# Reading a minibinder's interface with an integrase

The target is an integrase from Rhodobacterales, possibly just one domain: MTQEKVSPLRARMIEDMRIKGLGESSQKAHIRAVRYFVEFLGRSPDTATEEDLRAYQLHMVNTNVTPSTYNVRLVGLRFFFETTCKRPELKDCLHFRTEAPVTLASFPSFAAI

The starting binder: MTFKELIKKYDLDFDAAKELLKEFYEEQKKRGASEKTIEKIFKKQYKEFMDAMNEMDNDDDYD

All structures and outcomes here are computed predictions, with no assay behind them.

## The end of the binder's third helix

Binder residue Asp57 hydrogen-bonds to the target's Ser25. With alanine in place of Asp57, does the binder bind more or less avidly?

Prediction: More avidly, it seems. Alanine rests against the target's Ser25 and Lys28. A small neutral group may sit here more easily than a carboxylate, which is costly to strip of water. This mutant becomes the current lead.

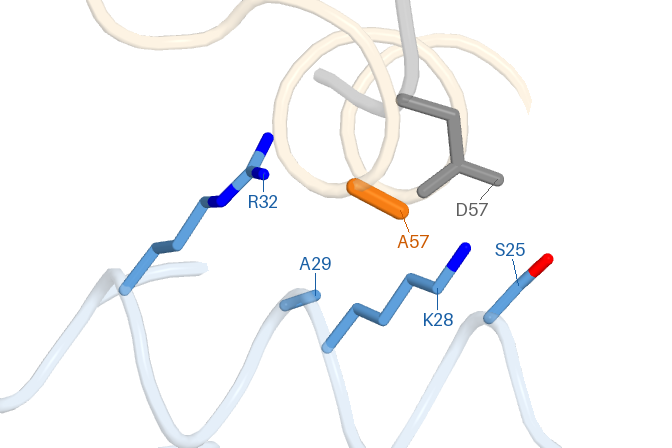
Alanine in place of Asp57 near target Ser25 and Lys28, with the old side chain gray, the new one orange and the target blue. These views use one predicted model apiece and draw its polar contacts as dashes; the description keeps to bonds found in a majority of the models.

## The second and third helices

Binder Leu20 touches the target's Asn71, Val75 and Phe96, while Met53 touches its Ser26 and Val72. How does valine in place of Leu20, with phenylalanine in place of Met53, affect binding?

Prediction: It boosts binding. Valine gives up the target's Val75, but phenylalanine adds its Ser25 and Ala29. The broad ring may cover that surface better, though neither change is tested alone. Both enter the current lead.

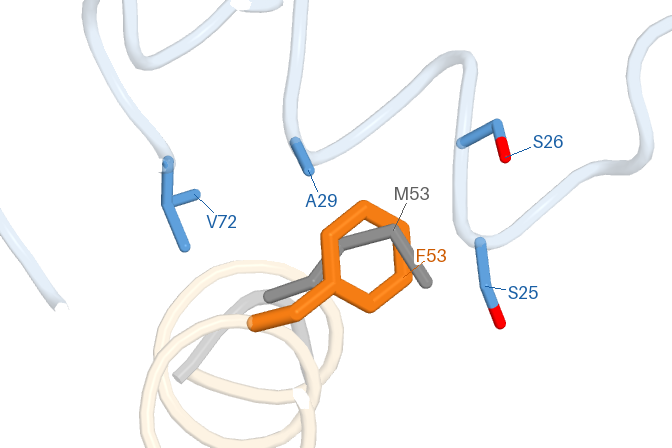
Phenylalanine in place of Met53, with target Ser25, Ser26, Ala29 and Val72.

Binder Glu23 lies against the target's Phe96, and Glu27 grazes its Thr98. Would alanine in place of Glu23 and threonine in place of Glu27 tighten or loosen the grip?

Prediction: Tighten it. Alanine retains the contact with Phe96, while threonine nestles against Thr98 and hydrogen-bonds to it. Short, uncharged side chains probably suit this target loop. The pair is carried forward.

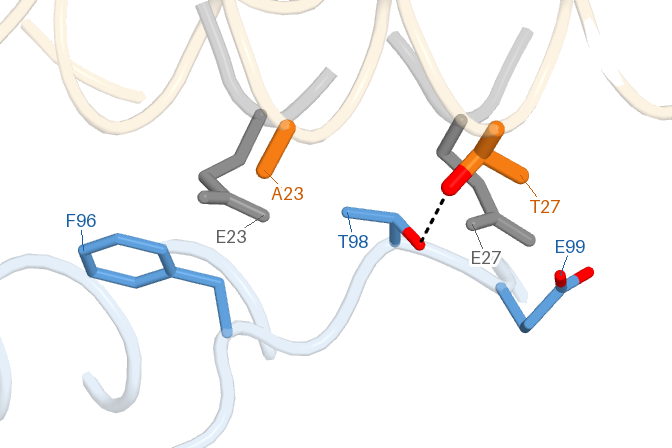
Alanine in place of Glu23 and threonine in place of Glu27, by target Phe96 and Thr98.

## The third helix and tail

Binder Thr37 has no lasting target contact, Glu48 brushes the target's Ser68, and Asp59 forms a backbone hydrogen bond with its Arg32. Do glutamate in place of Thr37, glutamine in place of Glu48 and proline in place of Asp59 make binding more or less avid?

Prediction: Less avid, it seems. Proline touches Arg32 without the hydrogen bond, and the other positions gain nothing. That lost bond may matter, but the three effects cannot be separated. The current lead stands.

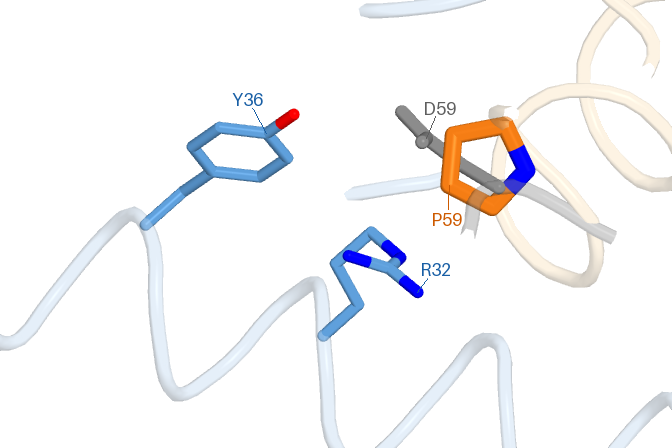
Proline in place of Asp59, with target Arg32 and Tyr36.

## Around the target's Val75

Binder Phe14 skims the target's Ser26, Glu19 forms a salt bridge with its Arg78 and touches Phe96, and Glu48 still brushes Ser68. What do glutamate in place of Phe14, isoleucine in place of Glu19 and glutamine in place of Glu48 do to binding?

Prediction: They boost it. Glutamate hydrogen-bonds to Ser26, isoleucine meets Val75, Arg78 and Phe96, and glutamine remains marginal. Binder Ala16 and Val20 also reach Val75. Better nonpolar coverage may outweigh the lost salt bridge, though the credit belongs to the set. All three join the current lead.

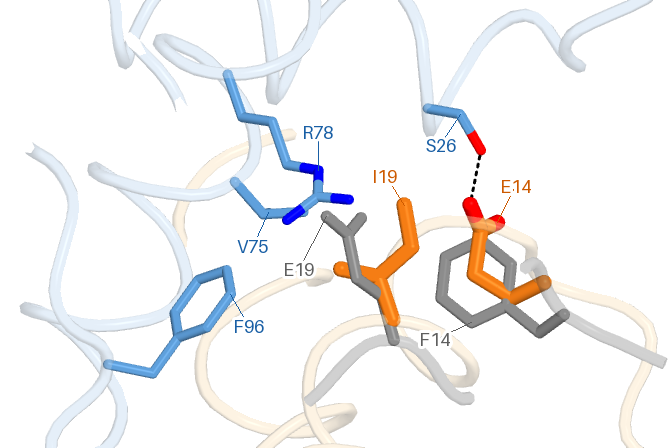
Isoleucine in place of Glu19 and glutamate in place of Phe14, with target Ser26, Val75, Arg78 and Phe96.

## The surface around the target's Arg32 and Val72

Binder Met56 spans the target's Ala29, Arg32, Tyr36, Val72 and Arg73, with a backbone hydrogen bond to Arg32. Ile41 has no stable target contact. Would leucine in place of Ile41 and glutamate in place of Met56 tighten or loosen the grip?

Prediction: Loosen it greatly, so neither stays. Glutamate forms a salt bridge with Arg73 but loses Ala29, Tyr36 and the hydrogen bond. The ion pair probably cannot repay the lost packing. Leucine also stays clear of the target.

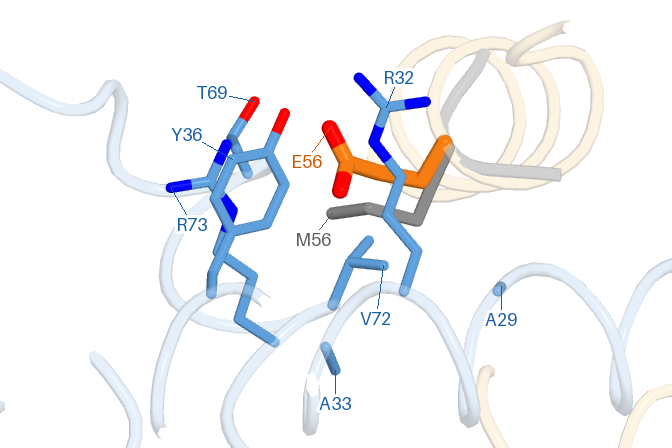
Glutamate in place of Met56, with target Arg32, Tyr36 and Arg73.

Binder Thr37 is off the interface, while Met56 lies within it. With glutamate in place of both Thr37 and Met56, is binding more or less avid?

Prediction: Less avid, apparently, and the mutant is set aside. Glu37 finds no partner. Glu56 now bridges to both target arginines, 32 and 73, and keeps the backbone bond, yet loses Tyr36. Even two salt bridges seem a poor exchange for methionine's fit.

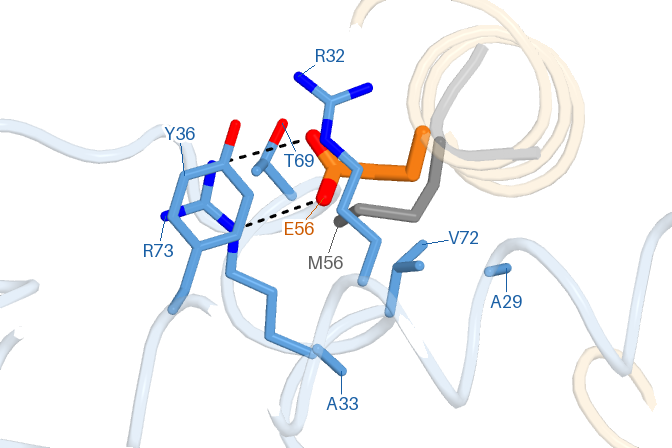
Glutamate in place of Met56, with target Ala29, Arg32 and Arg73.

Recall that binder Met56 reaches across two target helices. How does glutamate in place of Met56, on its own, affect binding?

Prediction: It erodes binding, so methionine stays. Glutamate holds only the target's Val72 and a salt bridge to Arg73, while binder Val20 and Phe49 slip off Val75. This isolates the change: the site seems to want a flexible, nonpolar chain despite its flanking arginines. The steeper drop with Leu41 suggests an added cost that the contacts do not clearly explain.

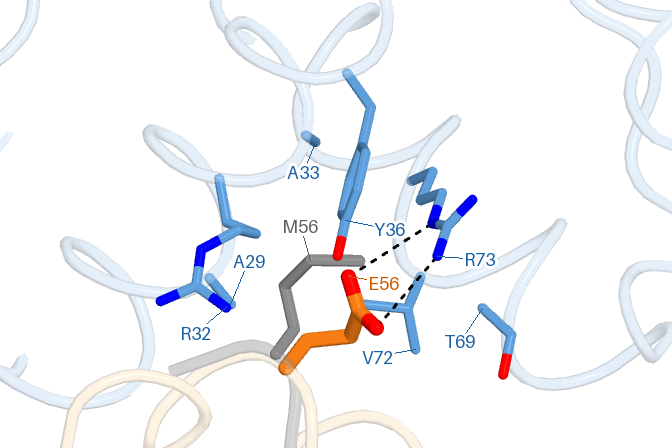
Glutamate in place of Met56, with target Val72 and Arg73.

Binder Phe49 covers the target's Val72 and Val75. Would lysine in place of Phe49 tighten or loosen the grip?

Prediction: Loosen it drastically. No reliable bound arrangement emerges, so there are no new contacts to read. Burying a charge against two valines is probably costly, as is losing the ring. Phenylalanine stays.

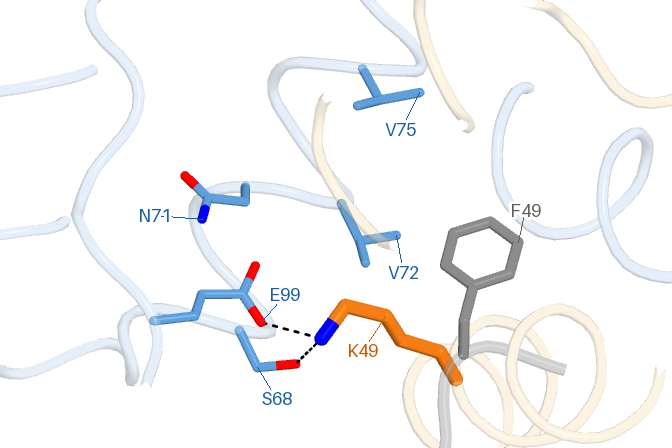
Lysine in place of Phe49, with target Val72 and Val75.

## Along the second helix

Binder Ala16 touches the target's Val75, and Phe24 its Thr98. Given glutamate in place of Ala16 and tryptophan in place of Phe24, does the binder bind more or less avidly?

Prediction: Less avidly, it seems. Glutamate adds a hydrogen bond to the target's Ser26 and contact with His30, and tryptophan extends to its Glu99. However, binder Ile19 and Val20 leave Val75, so the extra bulk may disturb the fit. Neither change is kept.

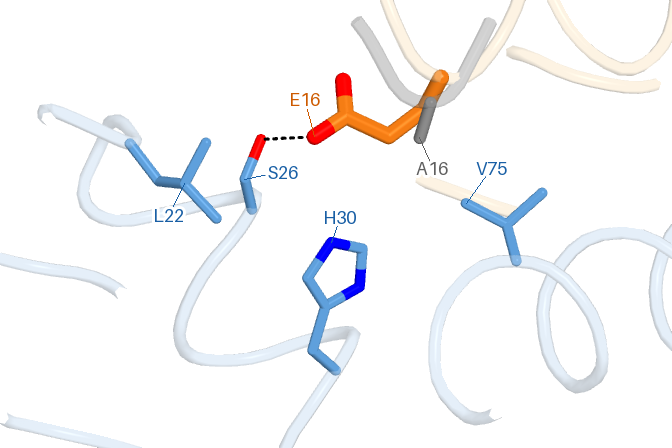
Glutamate in place of Ala16, with target Ser26, His30 and Val75.

## Back to the third helix and tail

Binder Gln45 makes no persistent target contact, Met56 fills the space by the target's Tyr36, and Asp59 now only grazes Arg32. What happens to binding with alanine in place of Gln45, glutamate in place of Met56 and proline in place of Asp59?

Prediction: It erodes. Alanine and proline add no real contact. Glutamate again gains the salt bridge to the target's Arg73 while losing Ala29 and Tyr36, which could suffice to explain the decline. The current lead is unchanged.

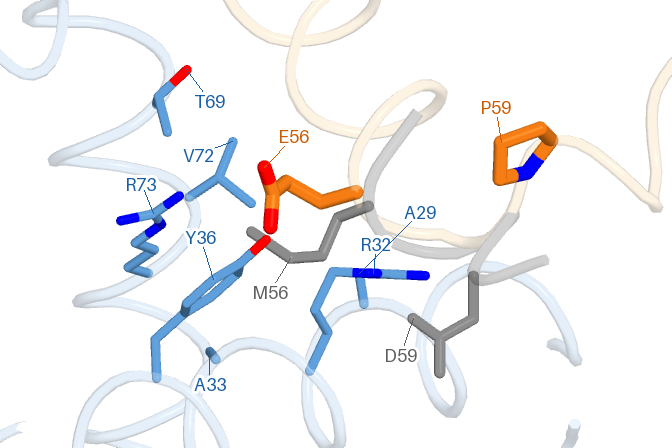
Glutamate in place of Met56 and proline in place of Asp59, near target Arg32 and Arg73.

## Across both helices

Binder Ile19 contacts the target's Val75, Arg78 and Phe96, and Phe49 its Val72 and Val75. Would leucine in place of Ile19 and alanine in place of Phe49 tighten or loosen the grip?

Prediction: Loosen it sharply. The complex cannot be modelled with confidence, and the mutant is dropped. Leucine is a mild change, so suspicion falls on the missing ring, consistent with the lysine result, although this pair cannot prove it.

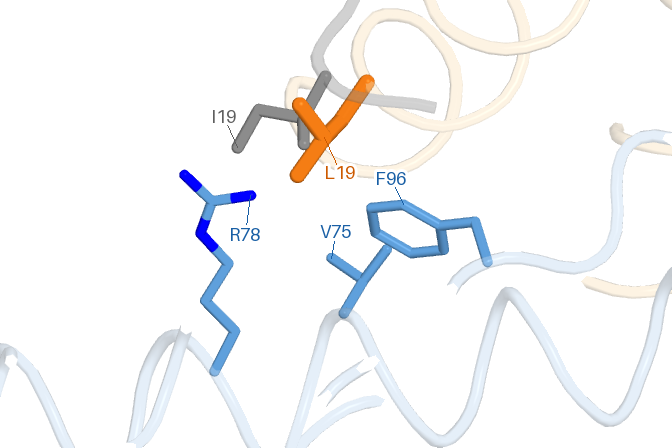
Leucine in place of Ile19, with target Val75, Arg78 and Phe96.

Binder Thr27 hydrogen-bonds to the target's Thr98, and Ala57 lies against its Ser25 and Ala29. With glutamate in place of Thr27 and aspartate in place of Ala57, is binding more or less avid?

Prediction: Far less avid, with no dependable placement on the target. Both changes restore starting residues, plausibly putting charges where compact neutral groups fit better. The starting binder docked with both, so the size of the loss is unexplained. Neither is retained.

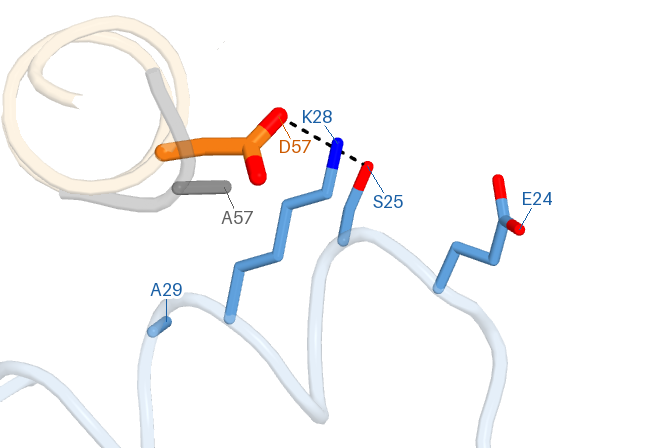
Aspartate in place of Ala57, with target Ser25, Lys28 and Ala29.

## Beside the target's Phe96

Binder Ile19 and Ala23 share the target's Phe96, with Ile19 also on Val75 and Arg78. How does valine in place of both Ile19 and Ala23 affect binding?

Prediction: It erodes binding, and the current lead holds. The valines keep the same partners, but binder Thr27 loses its hydrogen bond to the target's Thr98, and binder Arg31 its salt bridge to Glu99. Altered side-chain shapes may shift the helix against this loop.

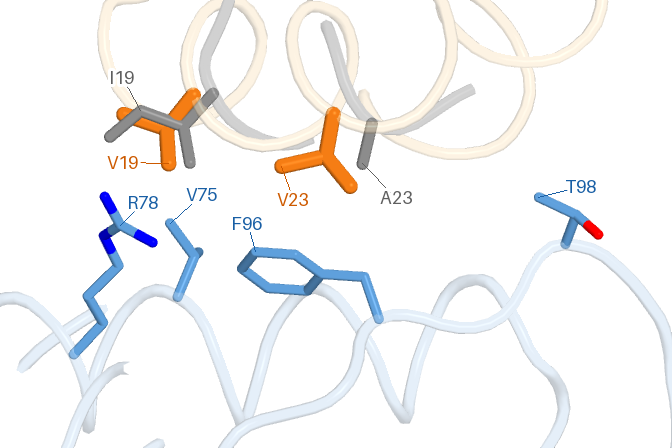
Valine in place of Ile19 and Ala23, with target Val75, Phe96 and Thr98.

Binder Ala23 and Phe24 meet the target's Phe96 and Thr98, respectively. Would proline in place of Ala23 and tyrosine in place of Phe24 tighten or loosen the grip?

Prediction: Loosen it severely, leaving the binding mode uncertain. Proline lacks the backbone NH that a helix needs and is the likelier cause, though tyrosine's hydroxyl may contribute. Both are discarded.

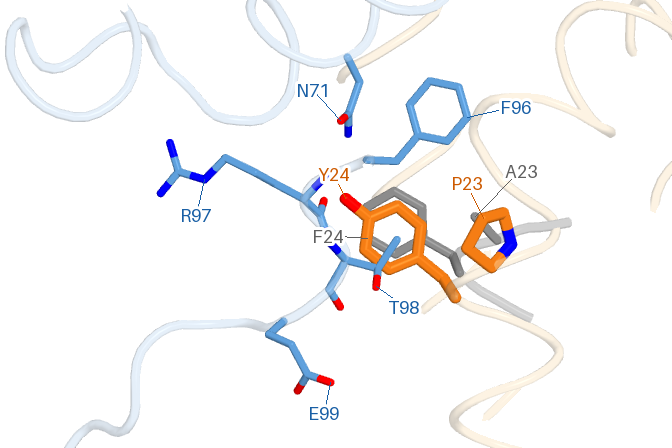
Proline in place of Ala23 and tyrosine in place of Phe24, laid onto the earlier design's pose beside target Phe96 and Thr98.

## Facing the target's Arg32

Binder Thr37 has no regular target partner, Glu55 skims the target's Arg32, and Met56 spreads from Tyr36 to Val72. Do glutamate in place of Thr37, arginine in place of Glu55 and glutamate in place of Met56 make binding more or less avid?

Prediction: Less avid, it seems, so none is adopted. Glu37 stays clear, and Arg55 merely brushes the target's Thr69. Glu56 pairs with its Arg73 but loses Ala29 and Tyr36, again pointing to lost packing.

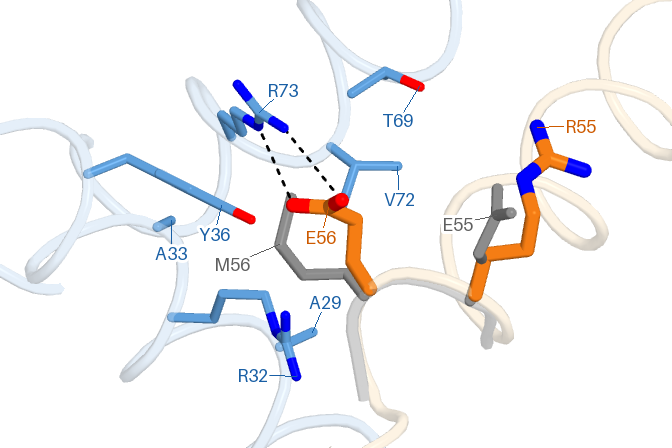
Glutamate in place of Met56 and arginine in place of Glu55, with target Arg32, Thr69 and Arg73.

## What this target wants

The best design is the lead carrying Glu14, Ile19, Val20, Ala23, Thr27, Gln48, Phe53 and Ala57. Its interface is confidently modelled, and it is predicted to bind far better than the start.

Its sequence: MTFKELIKKYDLDEDAAKIVLKAFYETQKKRGASEKTIEKIFKKQYKQFMDAFNEMANDDDYD

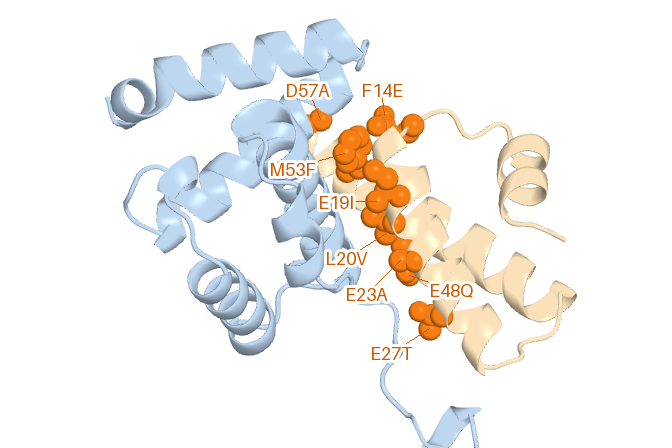
The final complex, with the target pale blue, the binder pale orange and side chains that differ from the start as orange spheres.

The predictions favor nonpolar coverage of the target's Val72, Val75 and Phe96. On the binder, that means aromatic Phe49 and Phe53, branched Ile19 and Val20, and flexible Met56 reaching toward the target's Tyr36. They also favor alanine at binder positions 16, 23 and 57, with Phe24 against the target's Thr98, though among these only position 57 is tested alone.

Polar contacts fit at the rim: binder Glu14 with target Ser26, Thr27 with Thr98, and Arg31 with Glu99. The predictions argue against lysine at binder position 49, acidic residues at 56 or 57 and, more tentatively, added bulk or proline along the second helix. Here, a new salt bridge is not expected to make up for lost nonpolar packing.